Designing a nanobody against glycine cleavage system H protein

A phenylalanine sits between two valines on a strand of bacterial glycine cleavage system H protein, making a greasy patch with acidic residues nearby. This was the site for a 118-residue nanobody, mutated one candidate at a time. All structures and outcomes here are a model's unverified predictions, not measurements.

The target: MRPRWPGPRTTPSGSARCCRVPPAPSGRPASGNVRTVDTPDDLRYSSDHEWVRVEGGTARMGITDYAQDALGDVVFVQLPSAGAAVTAGSSISEVESTKSVSEIYAPVTGTVVEVNDELADQPQHLNEDPYGDGWICVIELADRGEVDRLLDAEGYRKLVDD

The starting nanobody, numbered sequentially along its chain rather than by an antibody scheme: QVQLQESGGGLVQAGGSLRLSCAASGYTSSINRMGWYRQAPGKEREFVAAISSDGKTFYADSVKGRFTISRDNAKNTVYLQMNSLKPEDTAVYYCAAFDSGEGSKRYWGQGTQVTVSS

Predicted structure:
Amino acid sequence: MRPRWPGPRTTPSGSARCCRVPPAPSGRPASGNVRTVDTPDDLRYSSDHEWVRVEGGTARMGITDYAQDALGDVVFVQLPSAGAAVTAGSSISEVESTKSVSEIYAPVTGTVVEVNDELADQPQHLNEDPYGDGWICVIELADRGEVDRLLDAEGYRKLVDD
Amino acid sequence: QVQLQESGGGLVQAGGSLRLSCAASGYTSSINRMGWYRQAPGKEREFVAAISSDGKTFYADSVKGRFTISRDNAKNTVYLQMNSLKPEDTAVYYCAAFDSGEGSKRYWGQGTQVTVSS
């Protein structure tokens, strides 16, 4: 399950499905939870812990508060390229924390039209503001129906609470 | 292109210390982080430590308190001071540089062997 990076002579981009953010512990806390996960009601979510904000014909995306909390301190983000074609479920980016390397998957199919270049210098925005400054890219949608198949906030909360 | 050259590896007894160096050369103006990874035989490469250009440091839990990363910006060189070494620290240590230019890139050195004998 842990993401791995072979030695410097290999660069497995998009072919390694080595890492998923671990699920949260299941069960009912008696009381005294220290932190709750934020899941905004106006977003759509993938089962791989990406969020989507739809505006017209585009989808802005990033990783959820659950995902950044599970990753730990982010030290590096490999950003997608503007102009790249992406397919739902394919790896589009990598995030490395002090704990692991994780792949980020496109939640929808389309063309990358904007990339958050600030994450190259400020990767901690993924931790500090996952739904705001931590956005990763904007995808011009090829198929609006894919958004309808994403989870709403209640569906995502059930996923991470189980 | 960025080239990374590690040095300072070797054989040391448990409890001892080593200092690794990694010098970056070439087109380094957009390197915003440098760090260290390690890979033991038959195991996966793991993060060890990193330092950003503004001096913020990051450590894997397994090395906190024993290893210290530092840098010399004038030389584009990062150092890893490894104290209280254990046999479990035996690995090839790889330097990495993180380039914020054009879509983020990561460069790797060729590695330096560290062997900690019991």

That phenylalanine is the target's F76, and the nanobody's CDR3 loop initially lay against it. CDR1 reached the target's helical A120, D121 and P123, while CDR2 and the framework covered V75, E96 and T98. Every mutation below is on the nanobody and was judged against the current lead, initially the starting design.

The first candidate was R33I in CDR1, where the arginine hydrogen-bonded to the backbone of target V75 and D121 and rested on P123. Predicted affinity was lower, and the model could not place the nanobody reliably. Isoleucine's side chain cannot make those bonds, which may have mattered in this pose.

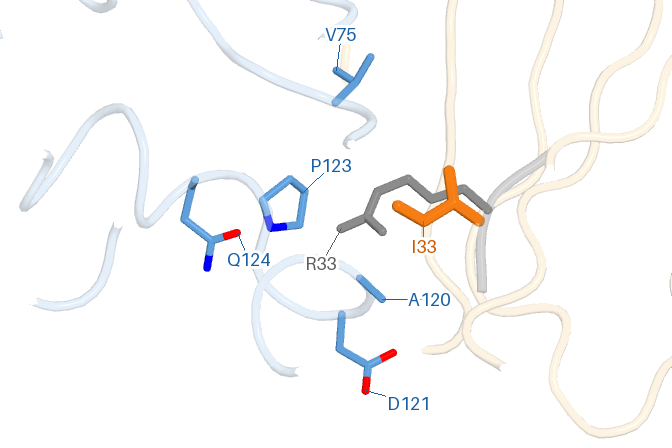
R33I near target V75, D121 and P123, with the old side chain gray, the new one orange and target residues blue. In every panel, a dashed line is a polar contact in that particular model; the text counts only contacts that most of the models share.

R106M changed a CDR3 arginine that lay against target F76 and formed a salt bridge with E96. It underperformed in silico, with no dependable binding geometry. Methionine keeps a long, greasy chain but has no charge, so the salt bridge was the likely loss.

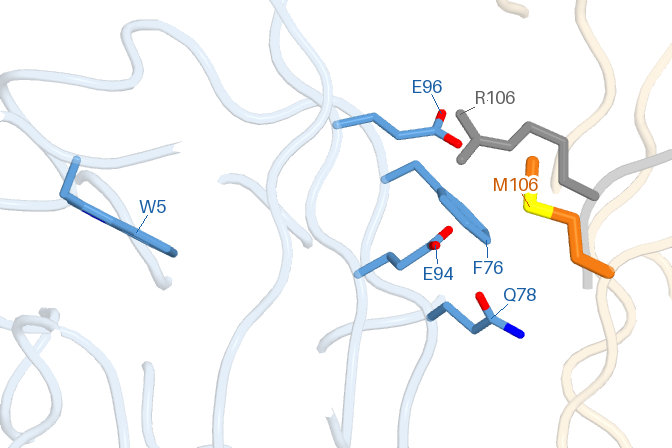
R106M beside target F76, E94 and E96.

R33M/G103F replaced R33, with its bonds to the target backbone, and CDR3's G103, which paired backbone to backbone with target L79. Computed binding fell steeply and the pose became uncertain. Lost hydrogen bonds or a crowded loop could be responsible, but the two were not separated.

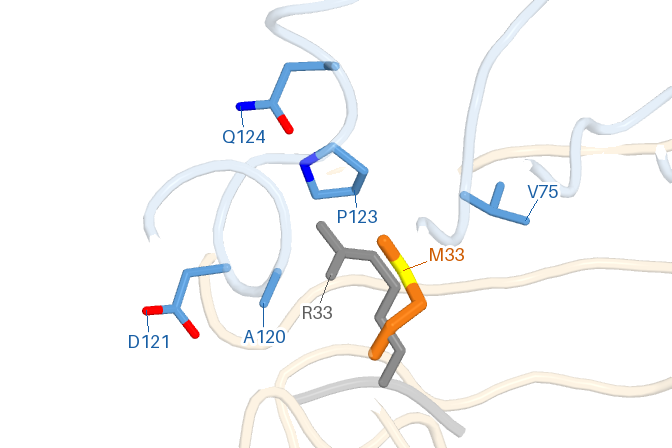
R33M with target V75, D121 and P123.

G103K altered only the glycine paired with target L79. The score was essentially unchanged, so the starting design stayed. The lysine made no lasting contact, suggesting that glycine was not indispensable here.

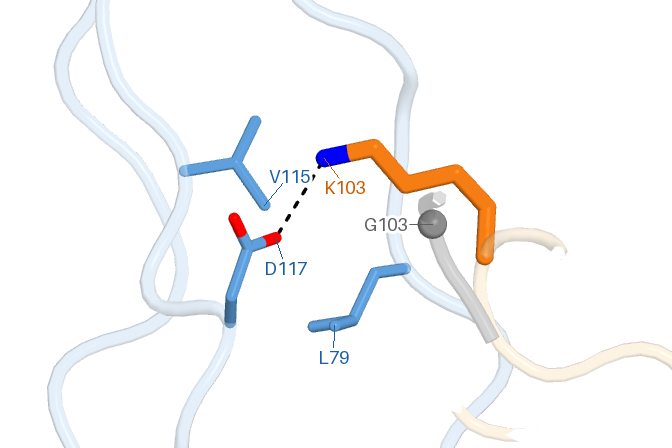
G103K near target L79, V115 and D117.

In CDR1, N32D replaced an asparagine that hydrogen-bonded to target D121 and the backbone of A120. It was computed to be unfavorable, and no trustworthy pose emerged. Aspartate gives up the amide's hydrogen-bond donor and brings a negative charge toward D121, probably a poor match.

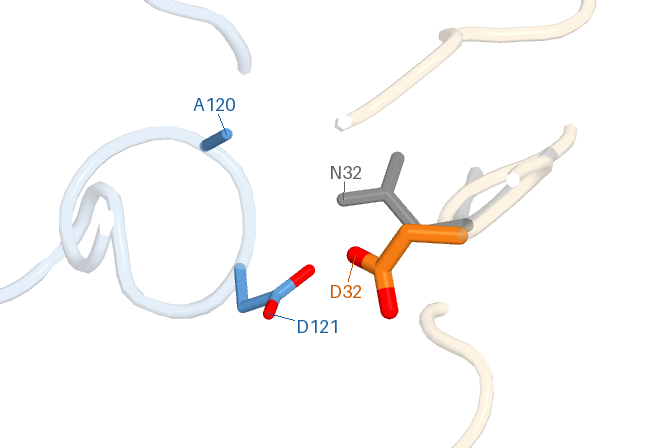
N32D next to target A120 and D121.

G103S/R106L changed the CDR3 glycine facing target L79 and the arginine touching F76 and E96. This pair was far inferior by the score, leaving the complex poorly defined. Given the earlier single mutations, the missing charge at 106 is the stronger suspect, though serine may have contributed.

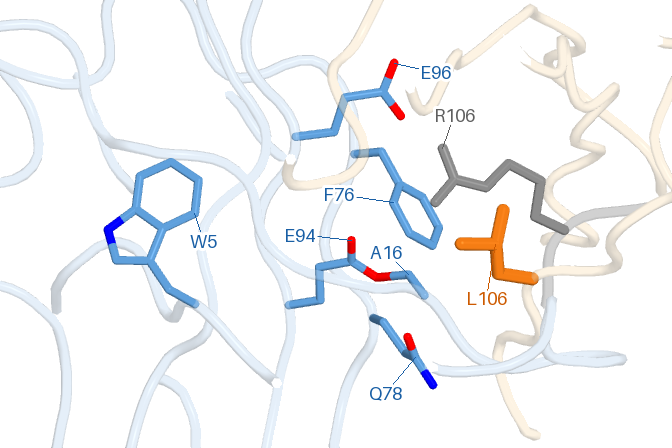
R106L among target F76, E94 and E96.

F58Y/S104G/K105S spanned two loops. In CDR2, F58 touched target V75. In CDR3, S104 rested on F76 and hydrogen-bonded to the backbone of V77, while K105 only grazed F76. Computed binding went up, and this became the current lead.

The pose shifted, with Y58 now against target D73, V75 and T98, and G104 and S105 making only glancing contact. The nanobody's R33 gained packing on V75 and a hydrogen bond to Q124, and its S100 settled against D121, while its W108 left target P8. Tyrosine may suit the polar rim of the patch, and glycine may relax the loop, but no mutation can take sole credit.

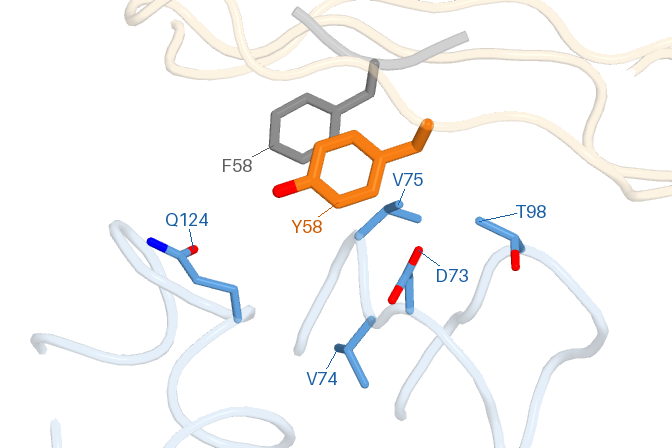
F58Y with target D73, V75 and T98.

R33I was tried on this new background, where the arginine lay on target V75 and P123 and bonded to Q124. It was inferior by the score. Isoleucine retained only V75, and the framework's F47 lost its own contact with that valine. The shorter, nonpolar side chain apparently could not replace the arginine's reach in this setting.

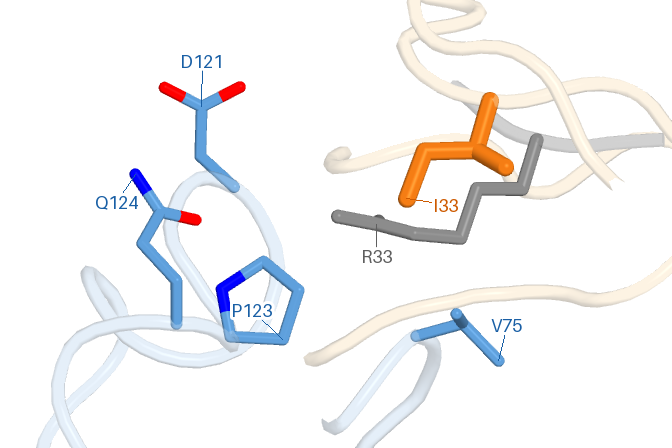
R33I with target V75, P123 and Q124.

F98D swapped a CDR3 ring that sat against target F76 for an acid. Predicted affinity was much lower, and the model found no convincing arrangement. Putting a charge where two aromatic rings had met would likely cost both packing and hydration.

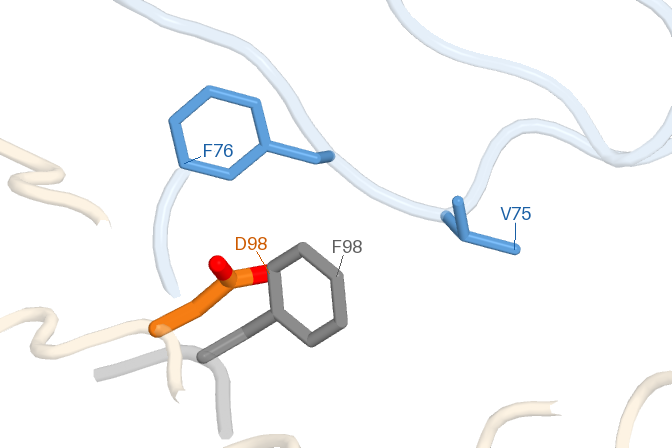
F98D facing target V75 and F76.

S105V changed a CDR3 serine that just brushed target F76. Computed binding held about level, and the current lead stayed. Valine also only skimmed the ring, so its extra hydrophobic surface probably had little to bury against.

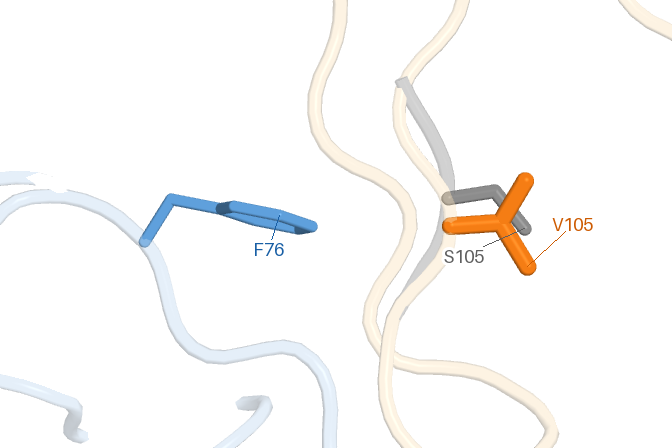
S105V near target F76.

S53R replaced a CDR2 serine with no persistent target contact. It outperformed the current lead in silico and took its place. The arginine had no persistent contact either, so contacts do not explain the gain. Longer-range attraction to the target's acidic D121 is one possibility.

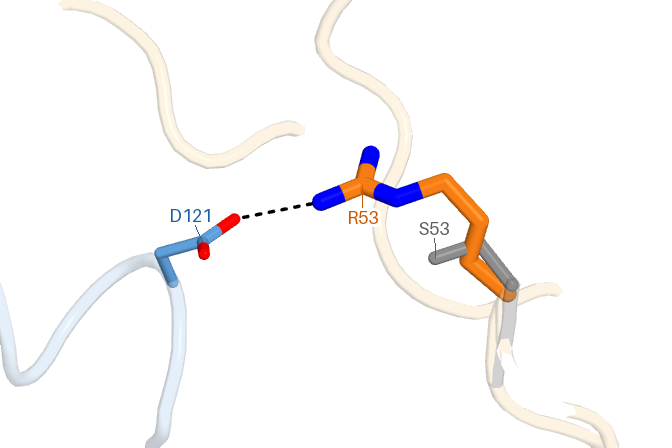
S53R and target D121.

G104S restored the original serine in CDR3, where the glycine's backbone was by now hydrogen-bonded to target Q78. The reversal was computed to be unfavorable. Serine only grazed the target, and neighboring G103 lost its pairing with L79. The nanobody's R33 traded Q124 for backbone bonds to V75 and A120, and its N32 gained a bond to D121, evidently without making up the difference. Glycine probably lets this loop lie closer along the target's backbone.

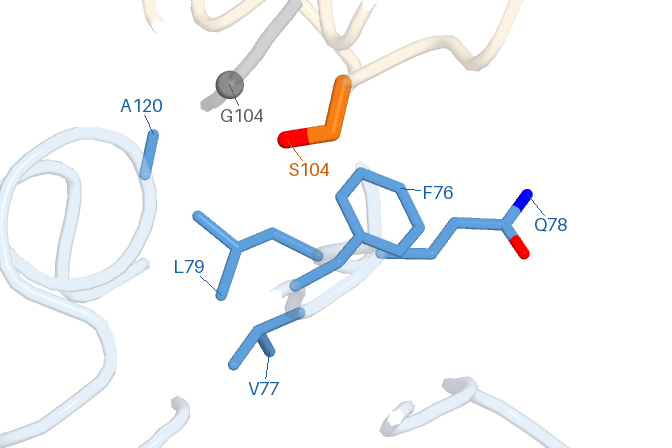
G104S alongside target V77, Q78, L79 and A120.

Y58F/R106H changed the CDR2 tyrosine covering target D73, V75 and T98, and the CDR3 arginine on F76, which now formed salt bridges with both E94 and E96. Computed binding dropped sharply, with no reliable pose. Histidine is shorter and mostly neutral, so it is unlikely to bridge those acids, although the lost tyrosine hydroxyl may also have counted.

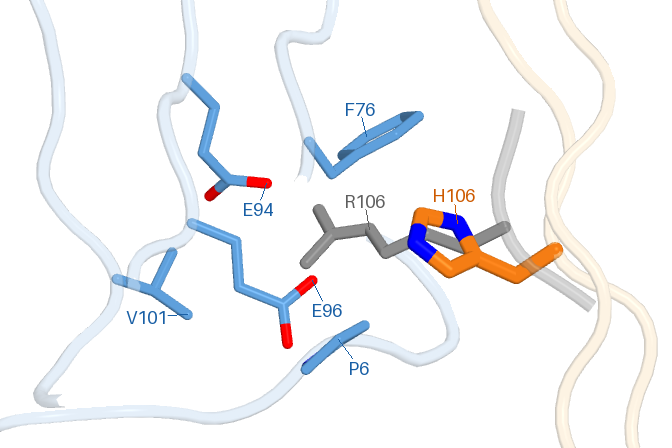
R106H near target F76, E94 and E96.

R33I/E102G combined replacement of the CDR1 arginine, still on target V75, P123 and Q124, with removal of a CDR3 glutamate that lightly touched Q78. The pair was superior by the score and became the current lead. Isoleucine now sat against both V75 and P123, while G102 had no stable contact. The nanobody's F98 gained V75, its F47 lost it, and its N32 lost the bond to A120.

R33I had twice fared worse alone, so context seems to matter. Removing an acid near an acidic target may have helped, as might the R53 now present, but E102G was never tested by itself.

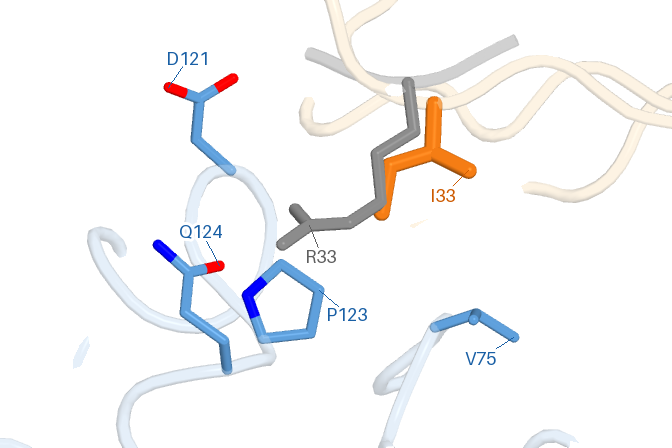
R33I beside target V75, D121, P123 and Q124.

Y107F removed the hydroxyl from a CDR3 tyrosine that had no regular contact with the target. Predicted affinity was higher, and the mutation was carried forward. F107 had no such contact either, though the framework's E44 gained packing against target W5. The contacts offer no clear explanation, and the effect may be indirect.

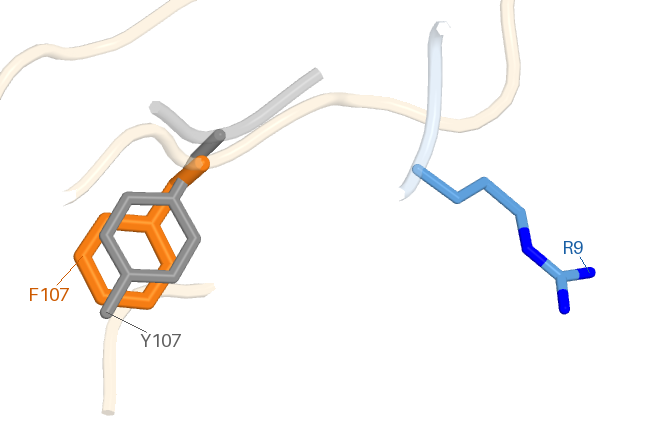
Y107F and target R9.

N32S shortened the CDR1 asparagine, by then hydrogen-bonded to the backbone of target D121. It underperformed badly in silico. Serine bonded to the backbone of A120 instead, and the pose moved. The nanobody's F47, R53 and D54 picked up target V75, D121 and Q122, respectively, but its F98 left V75, S100 left D121 and G103 left L79. Asparagine's length and amide probably help hold the nanobody where CDR3 fits.

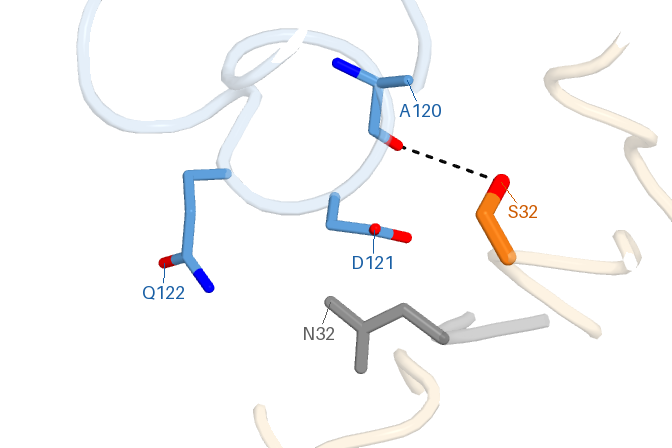
N32S with target A120, D121 and Q122.

S30K/I33L/R106N changed CDR1's S30, which skimmed target D121, and I33, on V75 and P123, along with CDR3's R106, on F76, E94 and E96. Predicted affinity was far lower, and the binding mode could not be settled. Losing the salt bridges would fit every other replacement of R106, but the CDR1 mutations may share the blame.

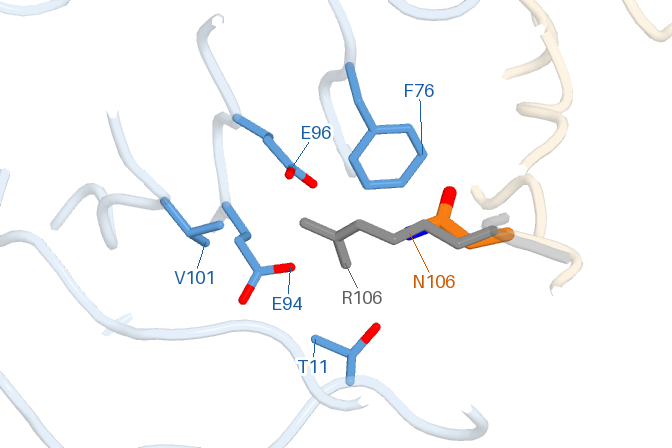
R106N, with the variant overlaid on the earlier design's pose, near target F76, E94 and E96.

The best design overall was the one completed by Y107F, carrying R33I/S53R/F58Y/E102G/S104G/K105S/Y107F. It was far superior to the start by the score, and its interface was predicted with confidence.

Its sequence: QVQLQESGGGLVQAGGSLRLSCAASGYTSSINIMGWYRQAPGKEREFVAAISRDGKTYYADSVKGRFTISRDNAKNTVYLQMNSLKPEDTAVYYCAAFDSGGGGSRFWGQGTQVTVSS

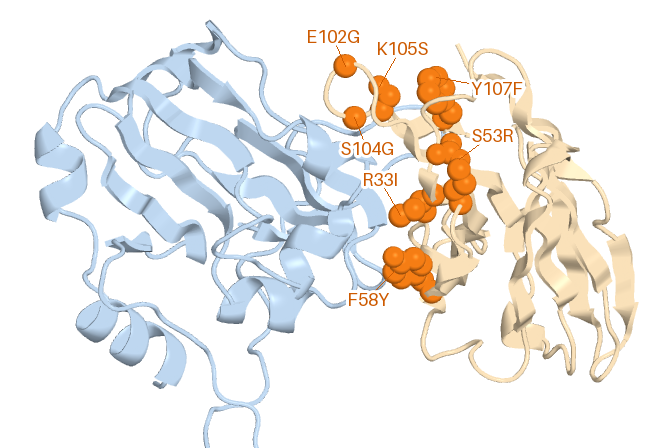
The final complex, with the target pale blue, the nanobody pale orange and side chains that differ from the start as orange spheres.

For this target, the predictions favor nonpolar cover over V75 and F76, surrounded by well-placed polar groups. On the nanobody, that means an aromatic ring at 98 and an arginine at 106, which can lie on target F76 while reaching E94 and E96. Asparagine is preferred at 32, facing target D121, and glycine at 104, where the loop's backbone meets Q78 beside the pairing with L79.

The nanobody's Y58 covers target D73, V75 and T98, and its I33 covers V75 and P123, but both were favorable only in combination with other mutations. Its framework Y37 bonds to target E96, a contact never tested. R53 and F107 were favored without steady contacts, while lysine at 103 and valine at 105 made little difference. The predictions argue against an acid at 32 or 98, serine at 32 or 104, isoleucine at 33 as a lone change, and giving up the positive charge at 106.